# Editing a helical minibinder against a DUF2384 protein

The target, a DUF2384 domain-containing protein from Pseudomonadota: MAGQLQDVSIPHDVQERTALVTFIKIAEAWGLTTDQQIVLLGAPARSTFFKWKKEGGAIPSDTLERISHVFSIYKCLNILFPDPQRADQWIKRENKYWHGRSALDHMMKGRMADLIDVRRYLDAQRGG

The starting binder, 87 residues long: MDKIIDKLFDKLFEALLKIAAKLLSKGPSSFDEAFDEAWDIVKDARKAIYEISKKGSKKASEEAEQALRKALEKLEKLLKKAEKEKR

Predicted starting complex, target first:
């Protein structure tokens, strides 16, 4: 989980669910389908995903790490693209770096490394 | 400017997450309304920075910083209201 939610006054289960509901808002802004969201989270069962949304539950550490990368990607896009429409649309735009595929297409391969690749690409675009 | 905006946006996003956590601790019935408000504050800040950046002036960085600080203040007020309404 990102360090922003490490406040000891916030219960761990609340931190996990906060991460999930915020992830869903980002995914909605990007126009992602439920299936695409599930892939980003590490392919939990569809029923597990909806249980997490509705009532919570233990979220695997792998899934929480994936969410932290999505948060970083979202933040980088908002800095790189002051135009909100361009920032939110970028994830689906074709990109020469991925041989004409979008960053979203790359992340749909489903590995943690694929999310990290996109985050690092965006970090490099910021000059850092 | 980029470093300043990066830092302020991090604080803005952190405040959003803290508000969401606080609202979830109170129970689900109050969460959606307040979190949607917090999310809208973030969206409004992004739009304001975009409109400021279109000016292309040297003062644009100062105006963008002010827009982010105003949004952060709104989020802090919302967080404080959520803390006061906790029962």

The site combined helical stretches of the target, around T22 and Y74, with loops around I10 and P82. Binder helices 1 and 2 lay across it, mixing hydrophobic packing with salt bridges. All structures and binding effects here were computed, not measured.

Each variant made one edit to the baseline, meaning the best design so far.

## 1. D36R

Under D36R, in helix 2, the predicted interface became much weaker. Binder D36 had formed a salt bridge with target K25; with arginine, no reliable pose emerged. Reversing the charge probably turned attraction into repulsion.

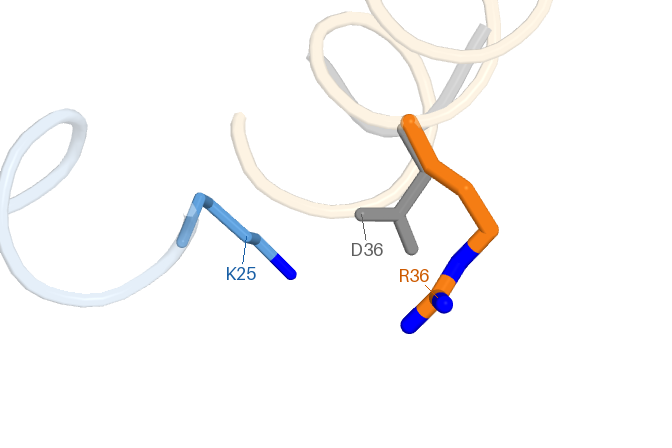
D36R beside target K25, with the old side chain gray, the new one orange and target residues blue. In every panel, a dashed line is a polar contact in that particular model; some don't hold up in repeat predictions, and the text doesn't count them.

## 2. W39Y

With W39Y, in helix 2, the binder was predicted to bind far less readily. The tryptophan had rested against target K25, I26 and Y74, whereas the variant could not be placed with confidence. Tyrosine's smaller ring may not span that surface.

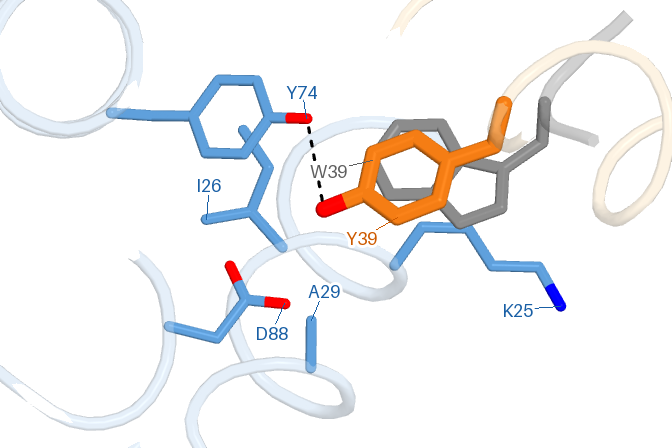
W39Y with target K25, I26, A29, Y74 and D88.

## 3. F13I

The computed affinity of F13I, in helix 1, was lower than the baseline's. Phenylalanine had nestled among target T22, F71, Y74 and K75, but isoleucine kept no consistent contact. Staying hydrophobic was apparently not enough without the ring's reach.

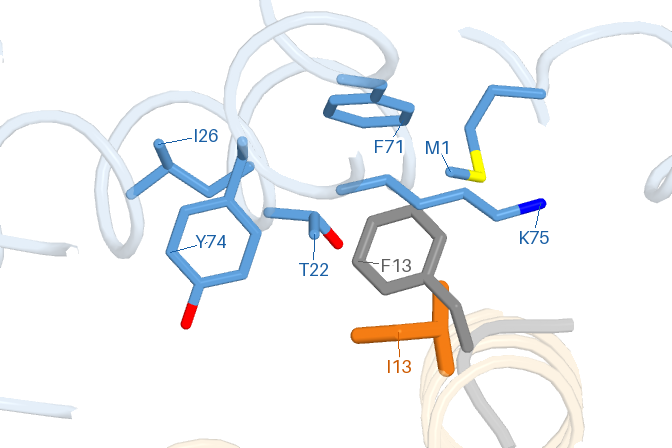
F13I among target T22, I26, F71, Y74 and K75.

## 4. A21N

A21N, in helix 1, produced essentially unaltered binding in the prediction. Alanine had touched target I10, while asparagine only grazed target V14, Q15 and T18. Elsewhere, binder D32 gained a salt bridge to target R17, and binder F13 and L17 lost target T22. The changes may have cancelled out.

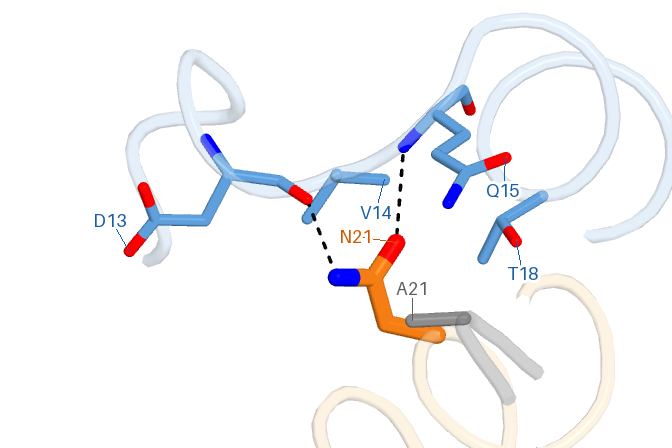
A21N near target D13, V14, Q15 and T18, with the old binder overlaid on the new pose.

## 5. F13K

The binder bearing F13K was predicted to stick far worse than the baseline. The ring's packing against target T22, F71, Y74 and K75 gave way to no dependable pose. Lysine likely fared badly by bringing a positive charge into a partly hydrophobic patch beside target K75.

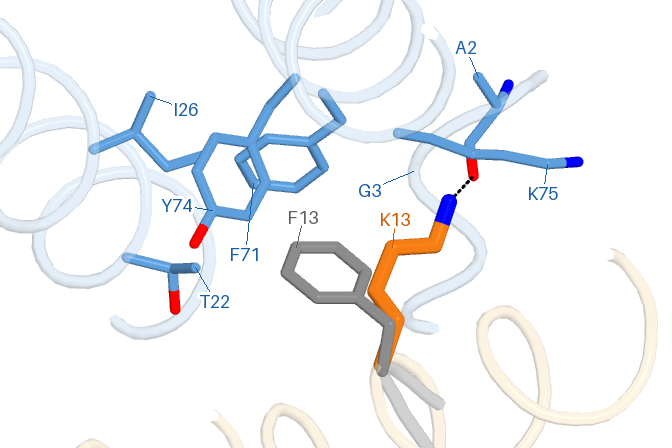
F13K among target T22, I26, F71, Y74 and K75.

## 6. A21F

Under A21F, the modelled interface became weaker. Phenylalanine kept alanine's contact with target I10 and added target T18. However, binder D6 lost its salt bridge to target R126, and binder L17 left target L5. Fitting this ring may have cost more elsewhere than it gained locally.

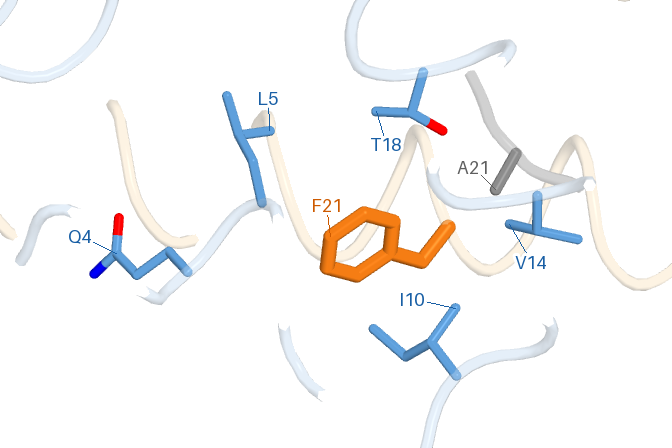
A21F with target L5, I10, V14 and T18.

## 7. L24E

With L24E, in helix 1, the binder was predicted to bind more readily, and this variant became the baseline. Leucine had packed against target R17 and T18. Glutamate instead sat near target D13, a like charge, so the local contacts do not explain the gain.

The pose also shifted. Binder D2 and I5 reached target I79, and I5 met target N78, while binder F13 left target Y74 and K75. The benefit may have come from this new seating.

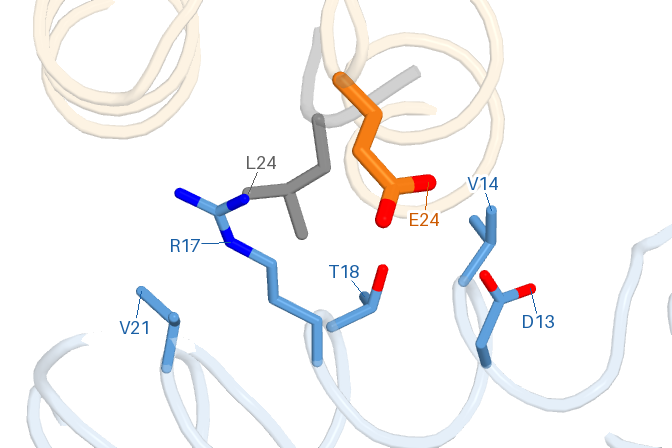
L24E with target D13, V14, R17, T18 and V21.

## 8. W39V

The predicted affinity of W39V was far below that of the new baseline. Tryptophan had covered target T22, K25, I26 and Y74; valine made no lasting contact, and binder I5, D6 and F31 lost contacts too. Together with W39Y, this suggested a need for tryptophan's broad face.

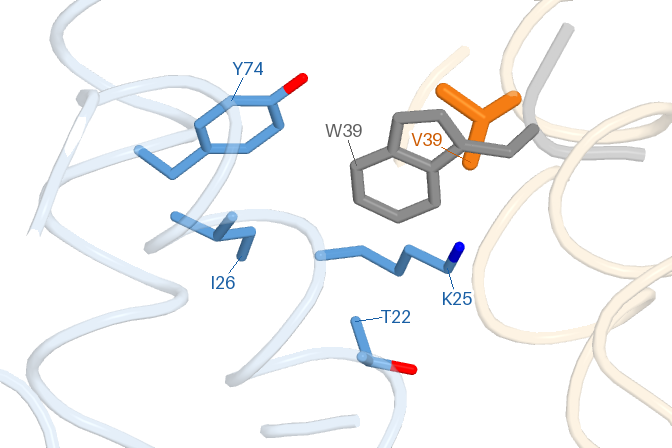
W39V facing target T22, K25, I26 and Y74.

## 9. R46N

R46N, in helix 2, produced much weaker computed binding. Arginine had hydrogen-bonded to target N78 and to the backbone of target N78, F81 and P82, while packing against target N78 and P84. Asparagine merely brushed target Y74. Although polar, it was probably too short to reach that network.

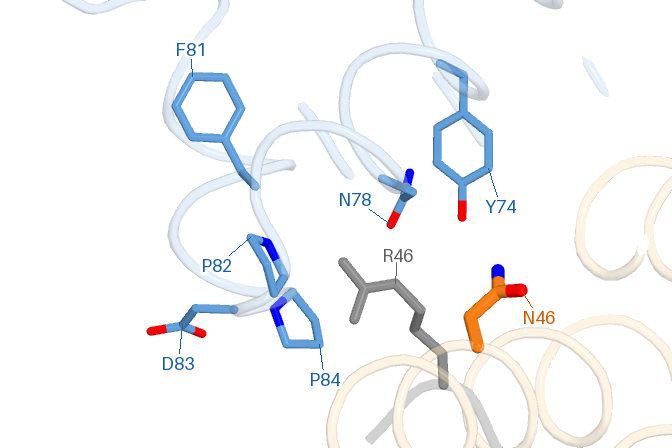
R46N with target Y74, N78, F81, P82 and P84.

## 10. F9E

The binder bearing F9E, in helix 1, was expected to stick far worse than the baseline. Phenylalanine had lain against target Y74, K75 and N78, but glutamate hardly met target N78 and I79. The pose moved, and binder D2 and I5 lost their hold on target I79. Despite the nearby lysine, this spot seemed to favor a ring over a negative charge.

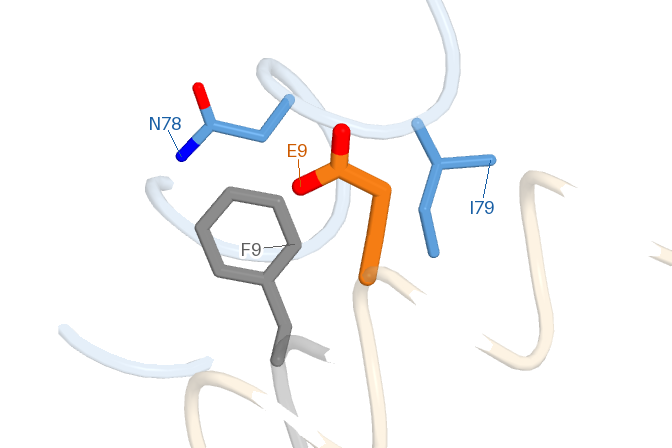
F9E near target N78 and I79, with the old binder overlaid on the new pose.

## 11. R46I

Under R46I, the predicted interface became much weaker. Arginine had bonded to target N78, F81 and P82, and without it the binder found no convincing pose. An isoleucine side chain cannot donate hydrogen bonds, which plausibly accounted for the loss.

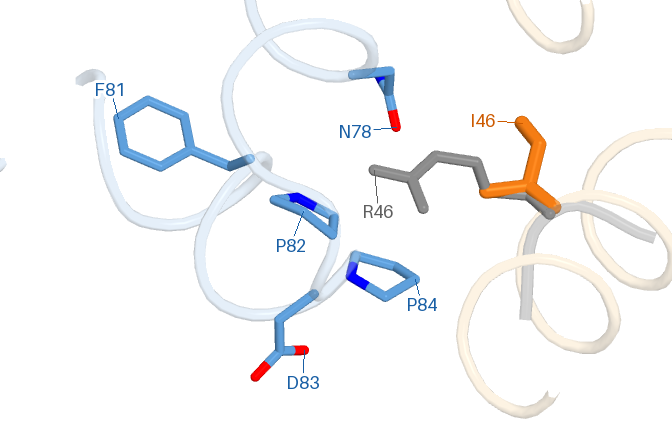
R46I beside target N78, F81, P82, D83 and P84.

## 12. L17V

With L17V, in helix 1, the binder was predicted to bind about as before, and leucine stayed in the baseline. It had touched target I10, Q15 and T18, of which the shorter valine kept only I10. Some helix 2 packing also disappeared, so the contacts do not explain the tolerance.

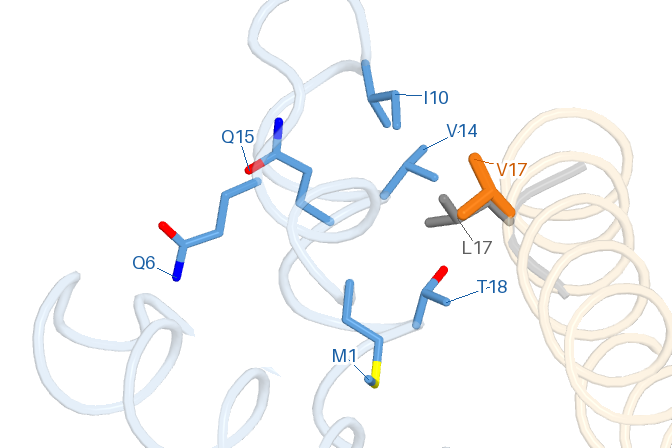
L17V with target I10, V14, Q15 and T18.

## 13. E14K

The computed affinity of E14K, in helix 1, was about the same as the baseline's, and the edit was not kept. Neither glutamate nor lysine held a stable contact with the target in this pose, which probably explained why reversing the charge mattered so little.

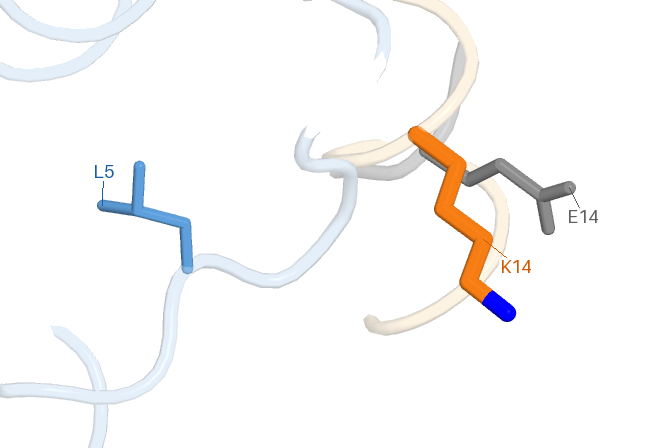
E14K near target L5.

## 14. Y50E

Y50E, in helix 2, produced much weaker predicted binding. Tyrosine had stretched along target P82, D83 and P84, whereas glutamate retained only P82. Aromatic rings pack well on prolines, and a negative charge near target D83 may have compounded the loss.

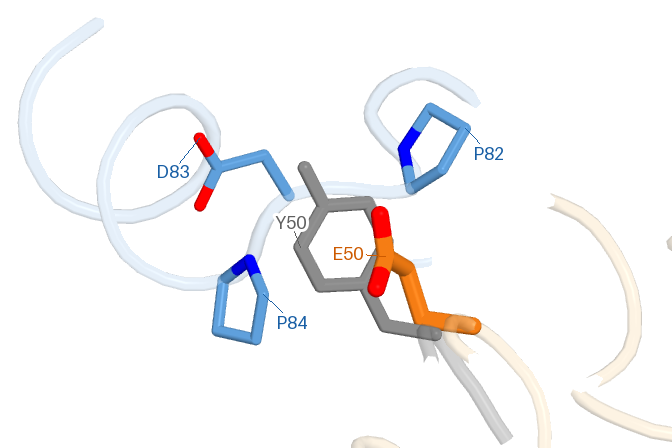
Y50E against target P82, D83 and P84.

## 15. A21Y

The binder bearing A21Y was predicted to stick better than the baseline and replaced it, carrying L24E along. In the shifted pose, alanine had only skimmed target V14; tyrosine packed against target I10 and P11. Binder L16 gained target T22 as binder F35 lost it, and binder E24 no longer sat close to target D13.

Better loop packing and less repulsion may both have helped. Since A21F was tested before L24E, its opposite outcome could reflect the pose, the hydroxyl or both.

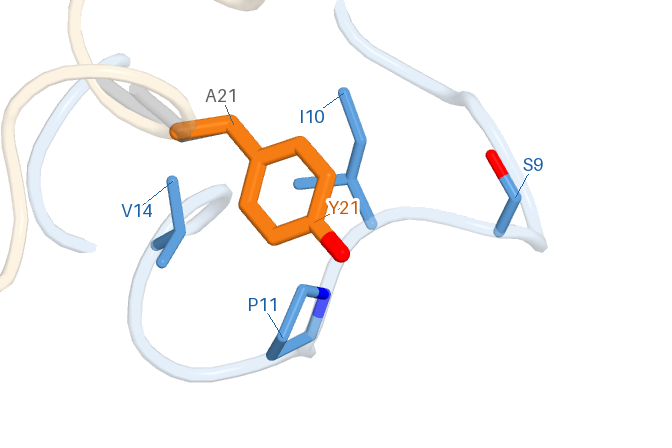
A21Y with target S9, I10, P11 and V14.

## 16. S25V

Under S25V, in helix 1, the modelled interface became weaker. Neither serine nor valine made sustained contact with the target. Binder L16 lost target T22, while binder F35 gained target T22 and K25. These exchanges give no clear explanation, and the effect was presumably indirect.

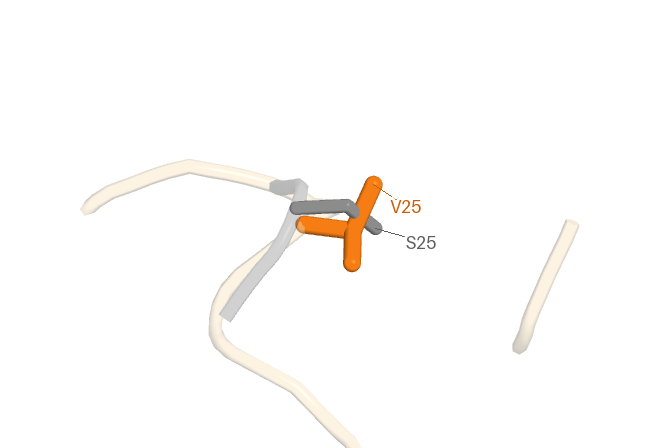
S25V, with no target residue close enough to be drawn.

## 17. R46M

With R46M, the binder was predicted to bind far less readily. Methionine packed against target Y74 but replaced none of arginine's hydrogen bonds to target N78, F81 and P82, and the pose shifted. Alongside R46N and R46I, this suggested that the position needed length and hydrogen-bond donors together.

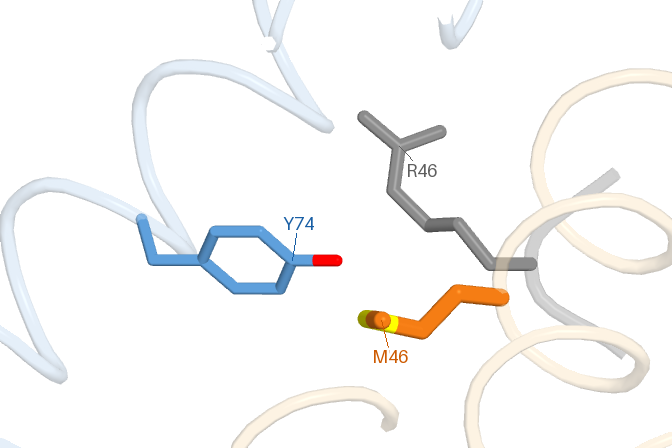
R46M near target Y74, with the old binder overlaid on the new pose.

## 18. F13S

The predicted affinity of F13S was lower than the baseline's. In this pose phenylalanine had packed against target Q4 and T22, while serine made only glancing contact with target F71. Binder L16 and L17 also lost contacts. The ring apparently still mattered, even with different neighbors.

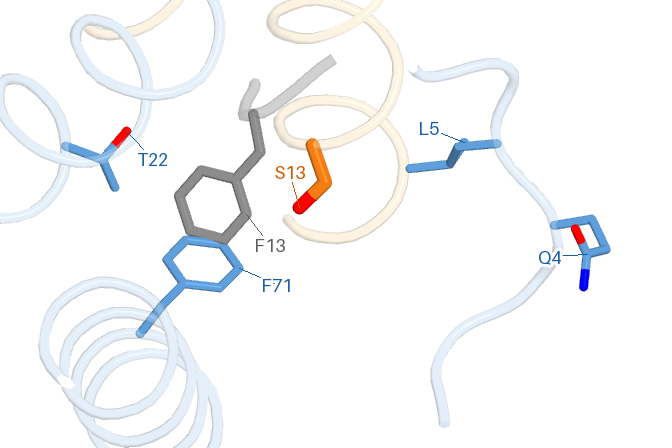
F13S with target Q4, L5, T22 and F71.

## The resulting design

The best design combined L24E and A21Y. It was predicted to bind far better than the starting binder, with a confidently modelled interface.

Its sequence: MDKIIDKLFDKLFEALLKIAYKLESKGPSSFDEAFDEAWDIVKDARKAIYEISKKGSKKASEEAEQALRKALEKLEKLLKKAEKEKR

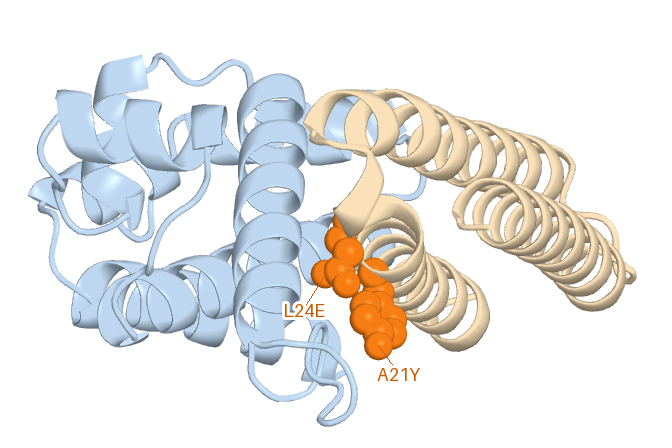
The whole final complex, with the target pale blue, the binder pale orange and the side chains that differ from the start as orange spheres.

## What this target wants from a binder

On binder helix 2, the predictions favor an acid at 36 to pair with target K25, and tryptophan at 39 against target K25 and Y74. They favor arginine at 46 for hydrogen bonds to target N78 and the nearby backbone, and tyrosine at 50 along target P82 to P84.

On helix 1, they favor phenylalanine at 9, against target Y74, K75 and N78, and at 13, beside target T22. Glutamate at 24 was favored, perhaps through the pose it brought, and in that background so was tyrosine at 21, against target I10 and P11. Binder D6 and D10 both paired with target K75 in the final model, though neither was edited.

Binder positions 14 and 17 each tolerated the one substitution tried. The predictions argue against shrinking the aromatic anchors or swapping them for charges, placing a positive residue opposite target K25, or replacing binder R46 with a short or nonpolar side chain. They also favor serine over valine at binder position 25, even though it made no consistent contact with the target.